Side-chain replacements in a minibinder against TraB

Our target comes from the conjugal transfer protein TraB of Desulfovibrionales: MDKLEKEVIQVTKELVVKFIEAGRVSPANFNEVFRQTYSVVSDTILHSTKDNSLKNDAKVKADSSNETHTK

Our starting design is a minibinder of 79 residues: SSKEEIIRRIERILDEAIRELREAERRGGSGGLSEREVRELLELAELLRDLIAQQGESFSEKMLRIILRLAEEIERRIQ

Here is the predicted structure of the unmutated complex.
């Protein structure tokens, strides 16, 4: 498992534990809360480590059609 | 203090995000987000907002900076 992926999981776990302690998470909604939190944390950390502070990523539209050519 | 400033910024971003998401929920979606995606982001934003209100000062500065970036990512998805 990648170090970045381990960090994503660790942060997600810490947040979800805090949500459980606050009484906002139960067995009924645990999977949804975990999945939501993981998704947002993953984007946050992976974007951050890719040079977020030095670069305005302005490739919103132009490159997405080219990326569909990768498997 | 550094923590207090970070907490206030998280609060401002999340309060704005929650307002925008509630409006989007009433419209059935927003800016490329489906109604379901809006609901899911709203739930997360409210969870984080409550967490900061209850325990913000107990987090490390590192964790607060991560939460700040989470708040910013939620805002980015709304756009």
């Amino acid at each position: 498992m990648d170090k970045l992926e381990k960090e994503v999981i660790q942060v997600t776990k810490e947040l979800v534990v805090k949500f459980i302690e606050a009484g906002r998470v139960s067995p009924a909604n645990f999977n949804e809360v975990f999945r939501q939190t993981y998704s947002v944390v993953s984007d946050t950390i992976l974007h951050s480590t890719k040079d977020n502070s030095l670069k305005n990523d302005a490739k919103v539209k132009a490159d997405s059609s080219n990326e569909t050519h990768t498997k | 203090s550094s923590k207090e400033e970070i907490i206030r910024r998280i609060e401002r971003i999340l309060d704005e995000a929650i307002r925008e998401l509630r409006e989007a929920e009433r419209r059935g979606g927003s800016g490329g987000l489906s109604e379901r995606e809006v609901r899911e982001l709203l739930e997360l934003a409210e969870l984080l907002r409550d967490l900061i209100a209850q325990q913000g000062e107990s987090f490390s500065e590192k964790m607060l900076r991560i939460i700040l970036r989470l708040a910013e990512e939620i805002e980015r998805r709304i756009q």

The site is mostly helical. Target residues V11, L15, F19, V33, V40 and V41 make a nonpolar surface, bordered by the target's charged E14, K18, R24, E32 and D43. The binder covers it with its second and third helices and the loop between them. Every structure here, and every gain, loss or tie, is a computational estimate rather than a measurement.

Each variant is made from the best design so far, and its replacements are carried forward only if it ranks higher. I label target residues as such; all others belong to the binder.

1. We begin with F59D, in the loop, where the phenylalanine rests against target K18. Predicted binding after F59D is about the same. The aspartate forms a salt bridge with that lysine, so a charge pair can apparently stand in for nonpolar contact here.

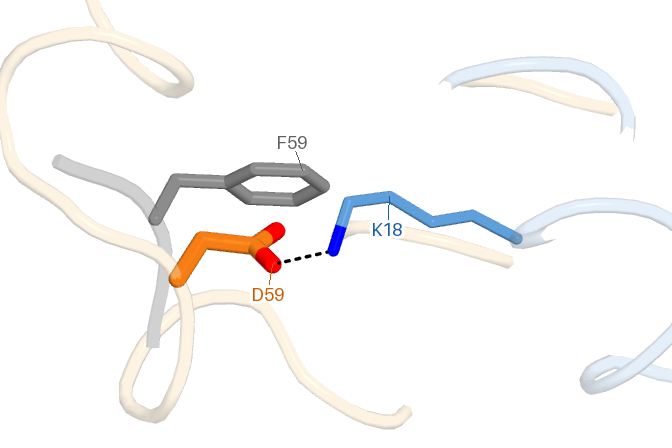
F59D beside target K18, with the old side chain in gray, the new one in orange and the target residue in blue. Only one of the repeated predictions is pictured each time, with dashes for its possible hydrogen bonds; only those that persist from model to model count as bonds in the text.

2. R77K, in the third helix, replaces an arginine that hydrogen-bonds to target S39, touches target V40 and pairs with target D43. In the model, R77K seems to leave complex formation essentially unaffected. Lysine keeps only the salt bridge, which suggests that the other contacts add little.

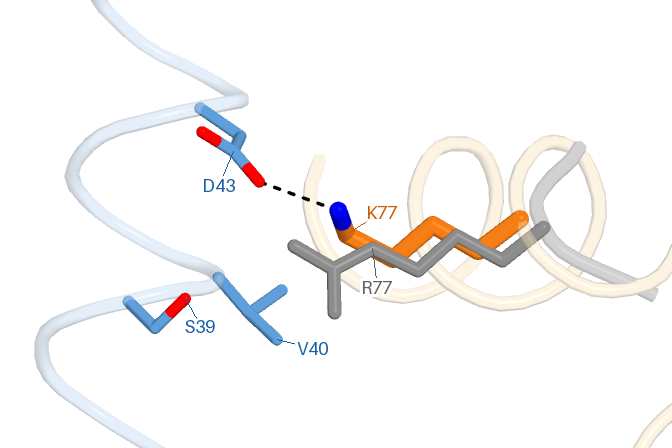
R77K with target S39, V40 and D43.

3. E40H/R77Q changes that arginine together with E40, which lies against target Q36 and near the like charge of target E32. Carrying both, the binder is predicted to interact far more weakly than the starting design. No reliable pose emerges. Losing the salt bridge at 77 may matter, but we cannot separate that from the histidine's effect.

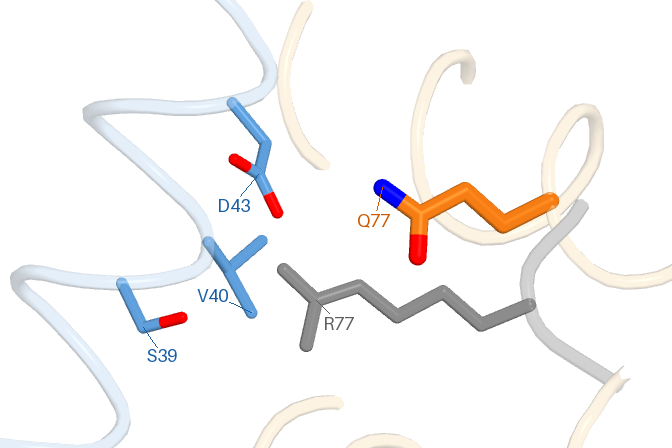
R77Q with target S39, V40 and D43.

4. In E43L/L48V/L51W/F59W, the old E43 sits near target E32, while L48, L51 and F59 between them cover target K18 and F19. This binder is expected to underperform the best design so far. Its placement is uncertain; perhaps a smaller valine and two bulky tryptophans fit the patch less closely.

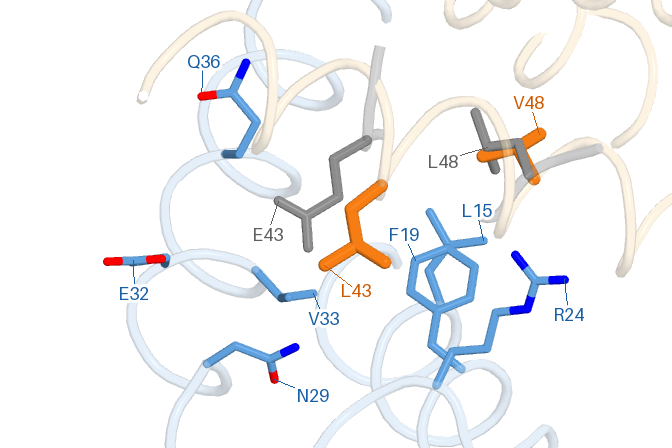
E43L and L48V with target L15, F19, R24, N29, E32, V33 and Q36.

5. L41F replaces a second-helix leucine that only grazes target Q36 and V40. With L41F present, modelled binding appears diminished. The ring cannot be placed with confidence, and the leucine's faint contacts do not explain the loss.

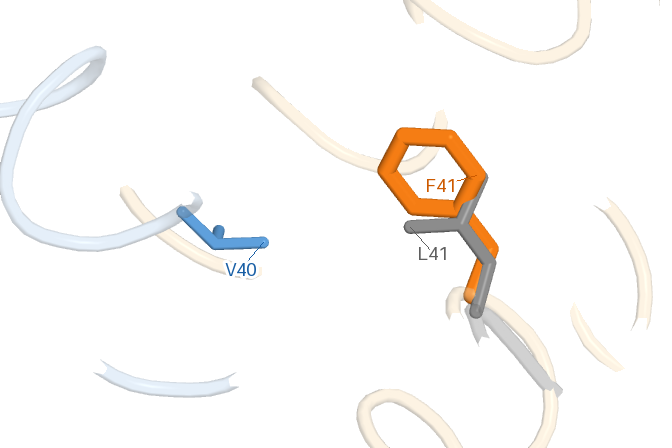
L41F laid onto the earlier design's pose, beside target V40.

6. Now take L47F/Q54I/Q55F/I66D. L47 nestles among target F19, R24 and V33, I66 meets target V11, and Q54 and Q55 brush target A22 and K18, respectively. The variant is predicted to be far less able to bind, and it has no dependable pose. Crowding at 47 or a charge against the target's valine could each be responsible.

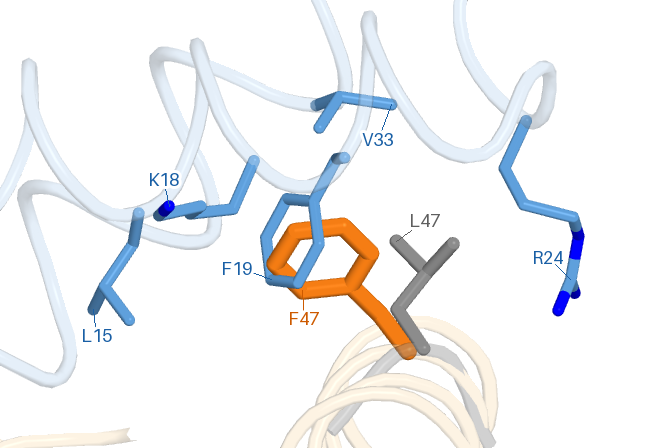
L47F laid onto the earlier pose, with target L15, K18, F19, R24 and V33.

7. L47W/R77I alters that same leucine, along with the arginine that reaches target S39, V40 and D43. Computed binding after these replacements is far weaker. With no trustworthy structure, we can only suspect that tryptophan is too large, that the lost salt bridge matters, or both.

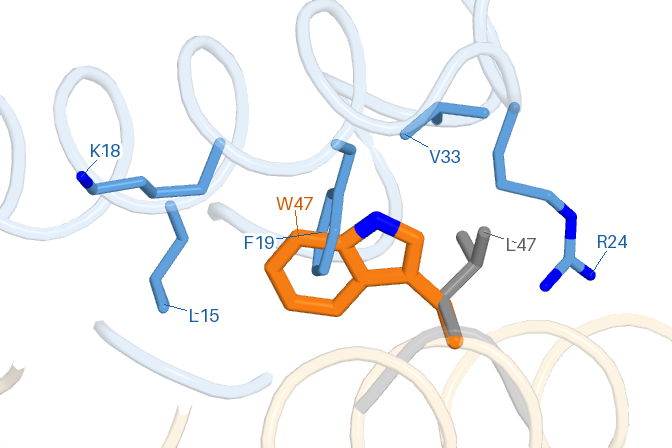
L47W laid onto the earlier pose, with target L15, K18, F19, R24 and V33.

8. E73T replaces a third-helix glutamate lying against target V40 and D43. Relative to the best design so far, E73T is predicted to favor complex formation, and we carry it forward. Threonine keeps both contacts and adds a hydrogen bond to target T44. The gain probably reflects that bond and relief from repulsion by target D43.

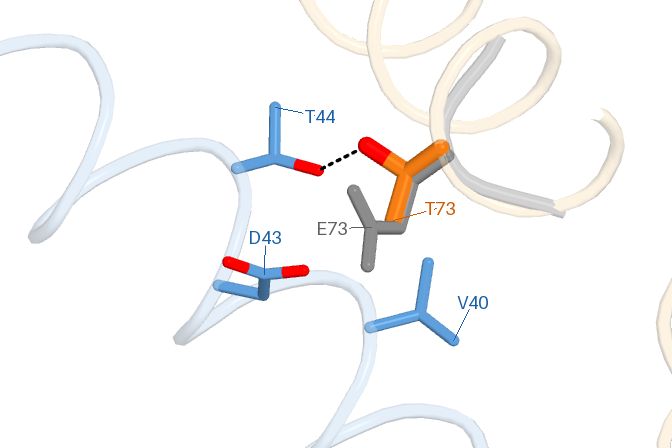
E73T with target V40, D43 and T44, the old binder laid onto the new pose.

9. E40M replaces the glutamate near target E32. Carrying E40M, the binder forms a weaker predicted interaction than the best design so far. Methionine settles against target Q36, while R69 loses its contact with target T44. That loss may contribute; removing a like charge does not seem sufficient in itself.

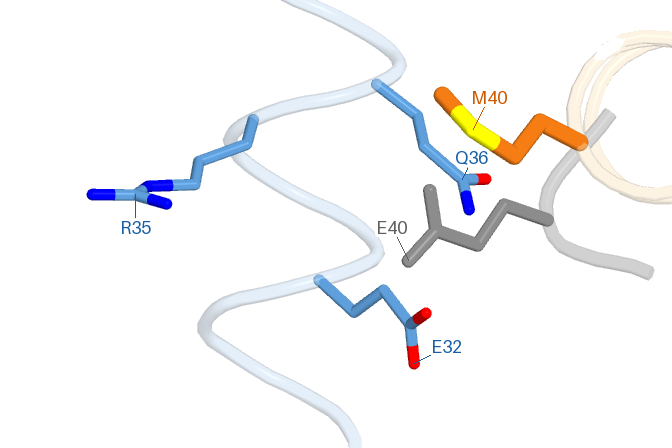
E40M with target E32, R35 and Q36.

10. L70R changes a third-helix leucine that contacts target V40, V41 and T44. The binder with L70R falls far short of the best design so far in predicted binding. No convincing complex is found, plausibly because a charged group would have to give up water to sit against two valines.

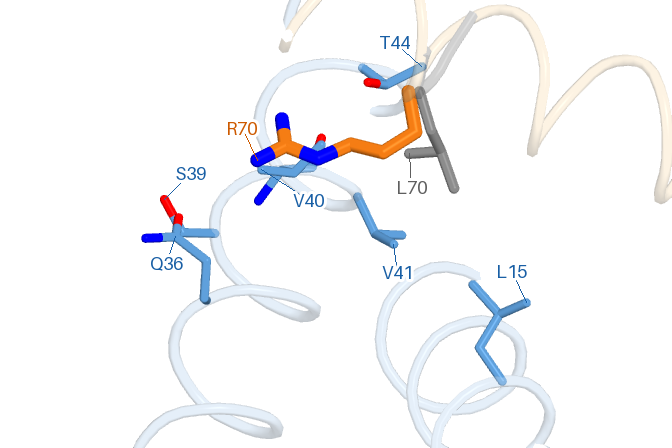
L70R laid onto the earlier pose, with target L15, Q36, S39, V40, V41 and T44.

11. Next is E40N/D50F/L51F/R77A. In the current design E40 is near target E32, D50 leans on target R24, L51 covers target K18 and F19, and R77 hydrogen-bonds to target S39. With these replacements, modelled binding appears greatly diminished. The pose is unresolved, so lost polar contacts and added bulk both remain possible causes.

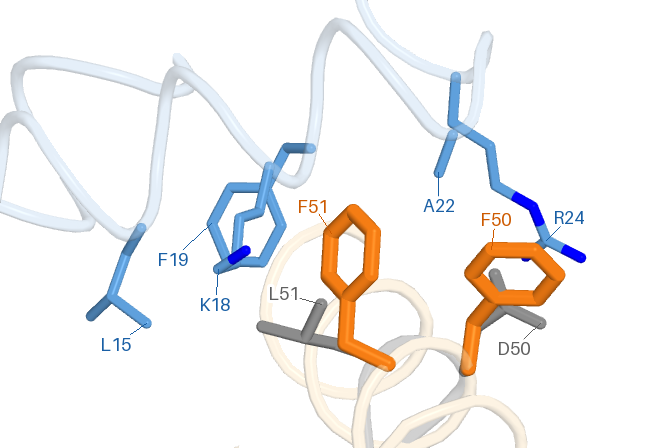
L51F and D50F laid onto the earlier pose, with target L15, K18, F19, A22 and R24.

12. L47W now comes alone, at the leucine among target F19, R24 and V33. This variant is expected to leave the binder far less able to bind. There is no secure pose, but tryptophan is enough to cause the drop. Every variant with a ring at 47 fares much worse, suggesting a space sized for leucine.

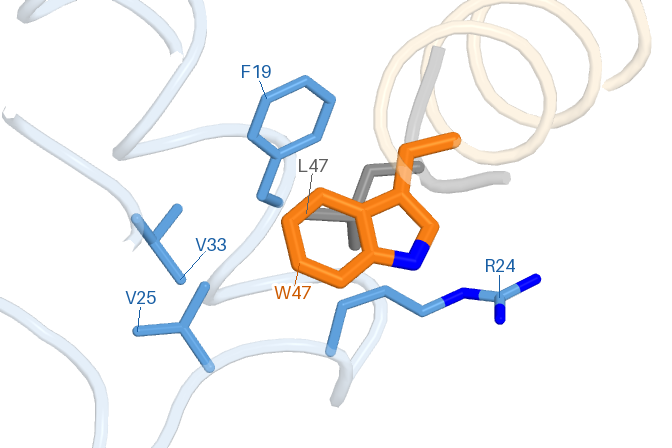
L47W with target F19, R24, V25 and V33.

13. E40M/K62R pairs the replacement near target E32 with one at K62, a third-helix lysine without a steady partner. Predicted binding after this pair is weaker. M40 touches target Q36 and R62 forms a salt bridge with target E7, but E43 loses a hydrogen bond to target N29 and L47 leaves target V33. The new bridge apparently does not compensate.

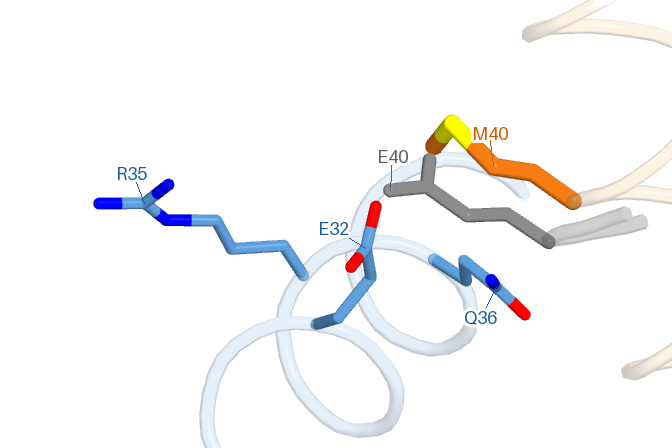
The E40M replacement with target E32, R35 and Q36.

14. E40M/F59L changes the same glutamate and the loop phenylalanine on target K18. In the calculation, this pair seems to disfavor complex formation. M40 again meets target Q36, and L59 keeps the lysine contact. Since E40M alone also ranks lower, methionine is the simplest suspect.

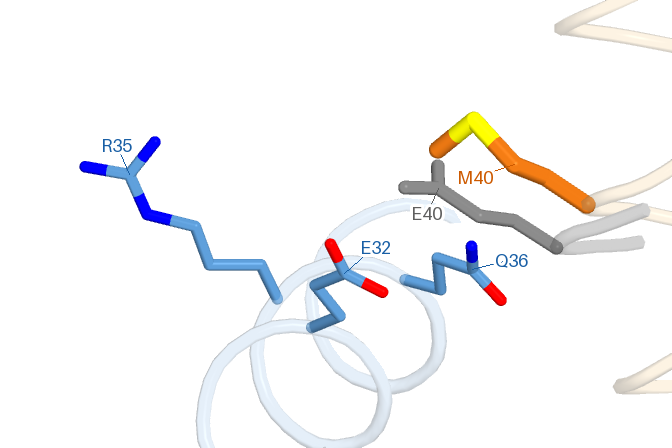
E40M beside target E32, R35 and Q36.

15. E40M/E43N replaces two glutamates, one near target E32 and the other hydrogen-bonded to target N29. Carrying both, the binder has a predicted interaction that roughly matches the best design so far, so neither is kept. M40 lies on target Q36, and N43 just skims target V33. Comparison with variant 9 suggests that asparagine offsets the methionine's cost, though these contacts do not show how.

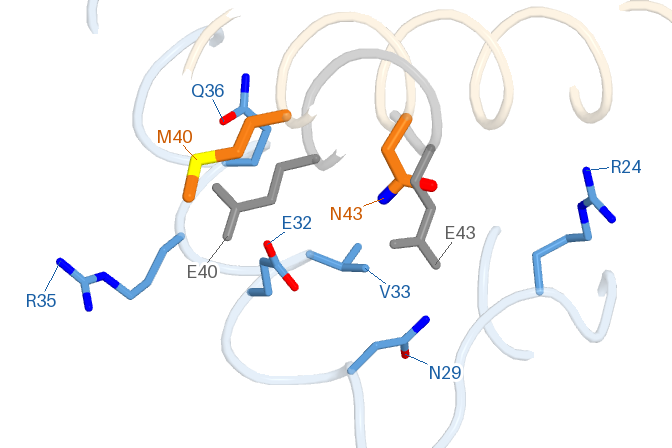
E40M and E43N with target R24, N29, E32, V33, R35 and Q36.

16. L70K returns us to the leucine on target V40, V41 and T44. The binder with L70K is computed to underperform the best design so far by a wide margin, and its position is unclear. Lysine echoes arginine, supporting the idea that this spot needs a nonpolar side chain.

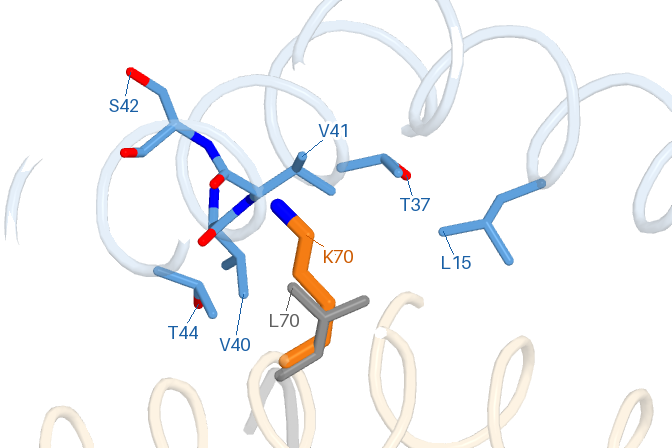
L70K laid onto the earlier pose, with target L15, T37, V40, V41, S42 and T44.

17. E43I/L48K/M63I/L70E changes that leucine plus E43, L48 and M63, which contact target N29, F19 and L15, respectively. In their presence, predicted binding is sharply diminished, with no credible arrangement of the two chains. Charges at 48 and 70, both facing nonpolar surface, are likely causes, although neither is isolated here.

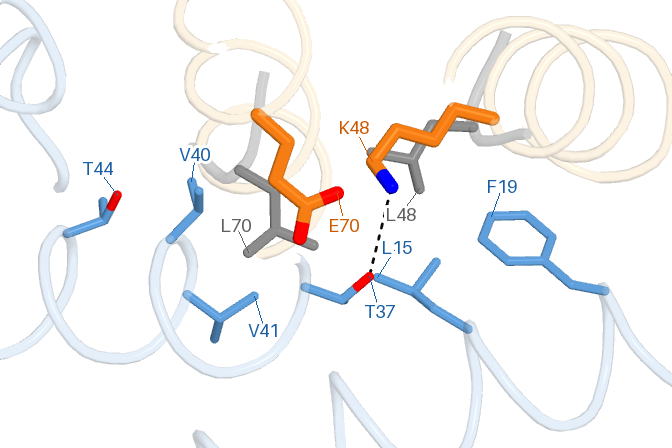
L70E and L48K with target L15, F19, T37, V40, V41 and T44.

18. Consider E40M/L41Y/F59L/K62R. Beforehand, E40 is near target E32, L41 touches target Q36, F59 touches target K18, and K62 has no regular partner. The variant is predicted to be better able to bind, and all four replacements are kept. M40 meets target Q36, Y41 rests on target V40, L59 stays on target K18, and R62 forms a salt bridge with target E14. Q54 also gains contact with target A22, while E43, L44 and R77 let go of target N29, Q36 and S39, respectively. Tyrosine is the only untried ingredient, but phenylalanine there ranks lower, as do the other three replacements in smaller sets, so the benefit may depend on the combination.

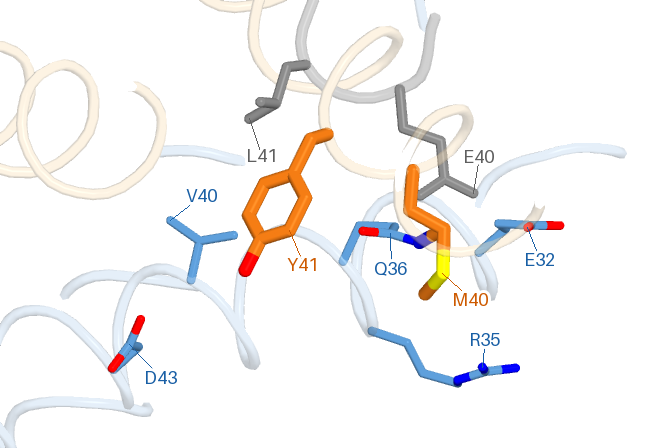
E40M and L41Y with target E32, R35, Q36, V40 and D43.

19. E43N/Q54I replaces a glutamate now near target E32 and a glutamine that touches target A22 and hydrogen-bonds to its backbone. Predicted binding after E43N/Q54I is stronger, and both are kept. N43 lies against target Q36 and hydrogen-bonds to it, I54 only brushes target A22 and R24, and L70 takes over from I67 on target L15. Trading repulsion for a hydrogen bond is a plausible reason, consistent with variant 15, but isoleucine may share the credit.

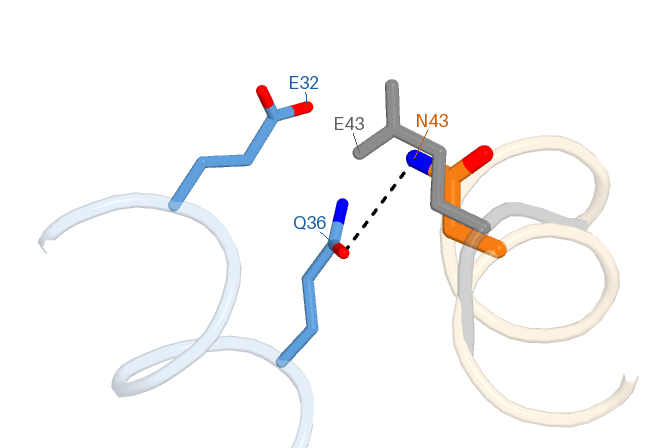
E43N with target E32 and Q36.

The best design overall carries E40M/L41Y/E43N/Q54I/F59L/K62R/E73T. It ranks far above the start in predicted binding, and its interface is modelled with confidence. Here is its sequence: SSKEEIIRRIERILDEAIRELREAERRGGSGGLSEREVRMYLNLAELLRDLIAIQGESLSERMLRIILRLAETIERRIQ

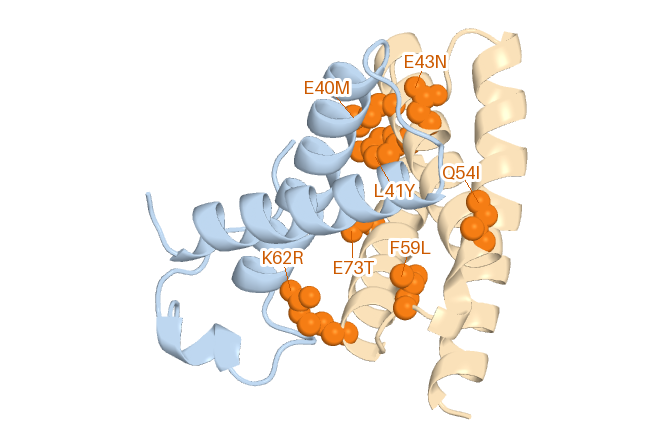
The whole final complex, with the target in pale blue, the binder in pale orange and the side chains that differ from the start as orange spheres.

So what does this target want? The predictions favor a nonpolar center: L44, L47, L48 and L51 around target F19, M63 and I66 on target L15 and V11, and L70 across target L15, V40, V41 and T44. The clearest evidence is for keeping leucine at 47 and 70, avoiding a bulky ring at the first and a charge at the second.

Around that center, the predictions favor small, neutral hydrogen-bonding residues in place of glutamates near the target's acids: T73 reaching target T44 and, less cleanly isolated, N43 reaching target Q36. D50 and R62 supply opposite charges for target R24 and E14. Position 59 seems tolerant beside target K18, and 77 accepts lysine as well as arginine. M40, Y41, L59 and R62 are favored as a set, whereas methionine at 40 or phenylalanine at 41, introduced alone, is predicted to weaken binding.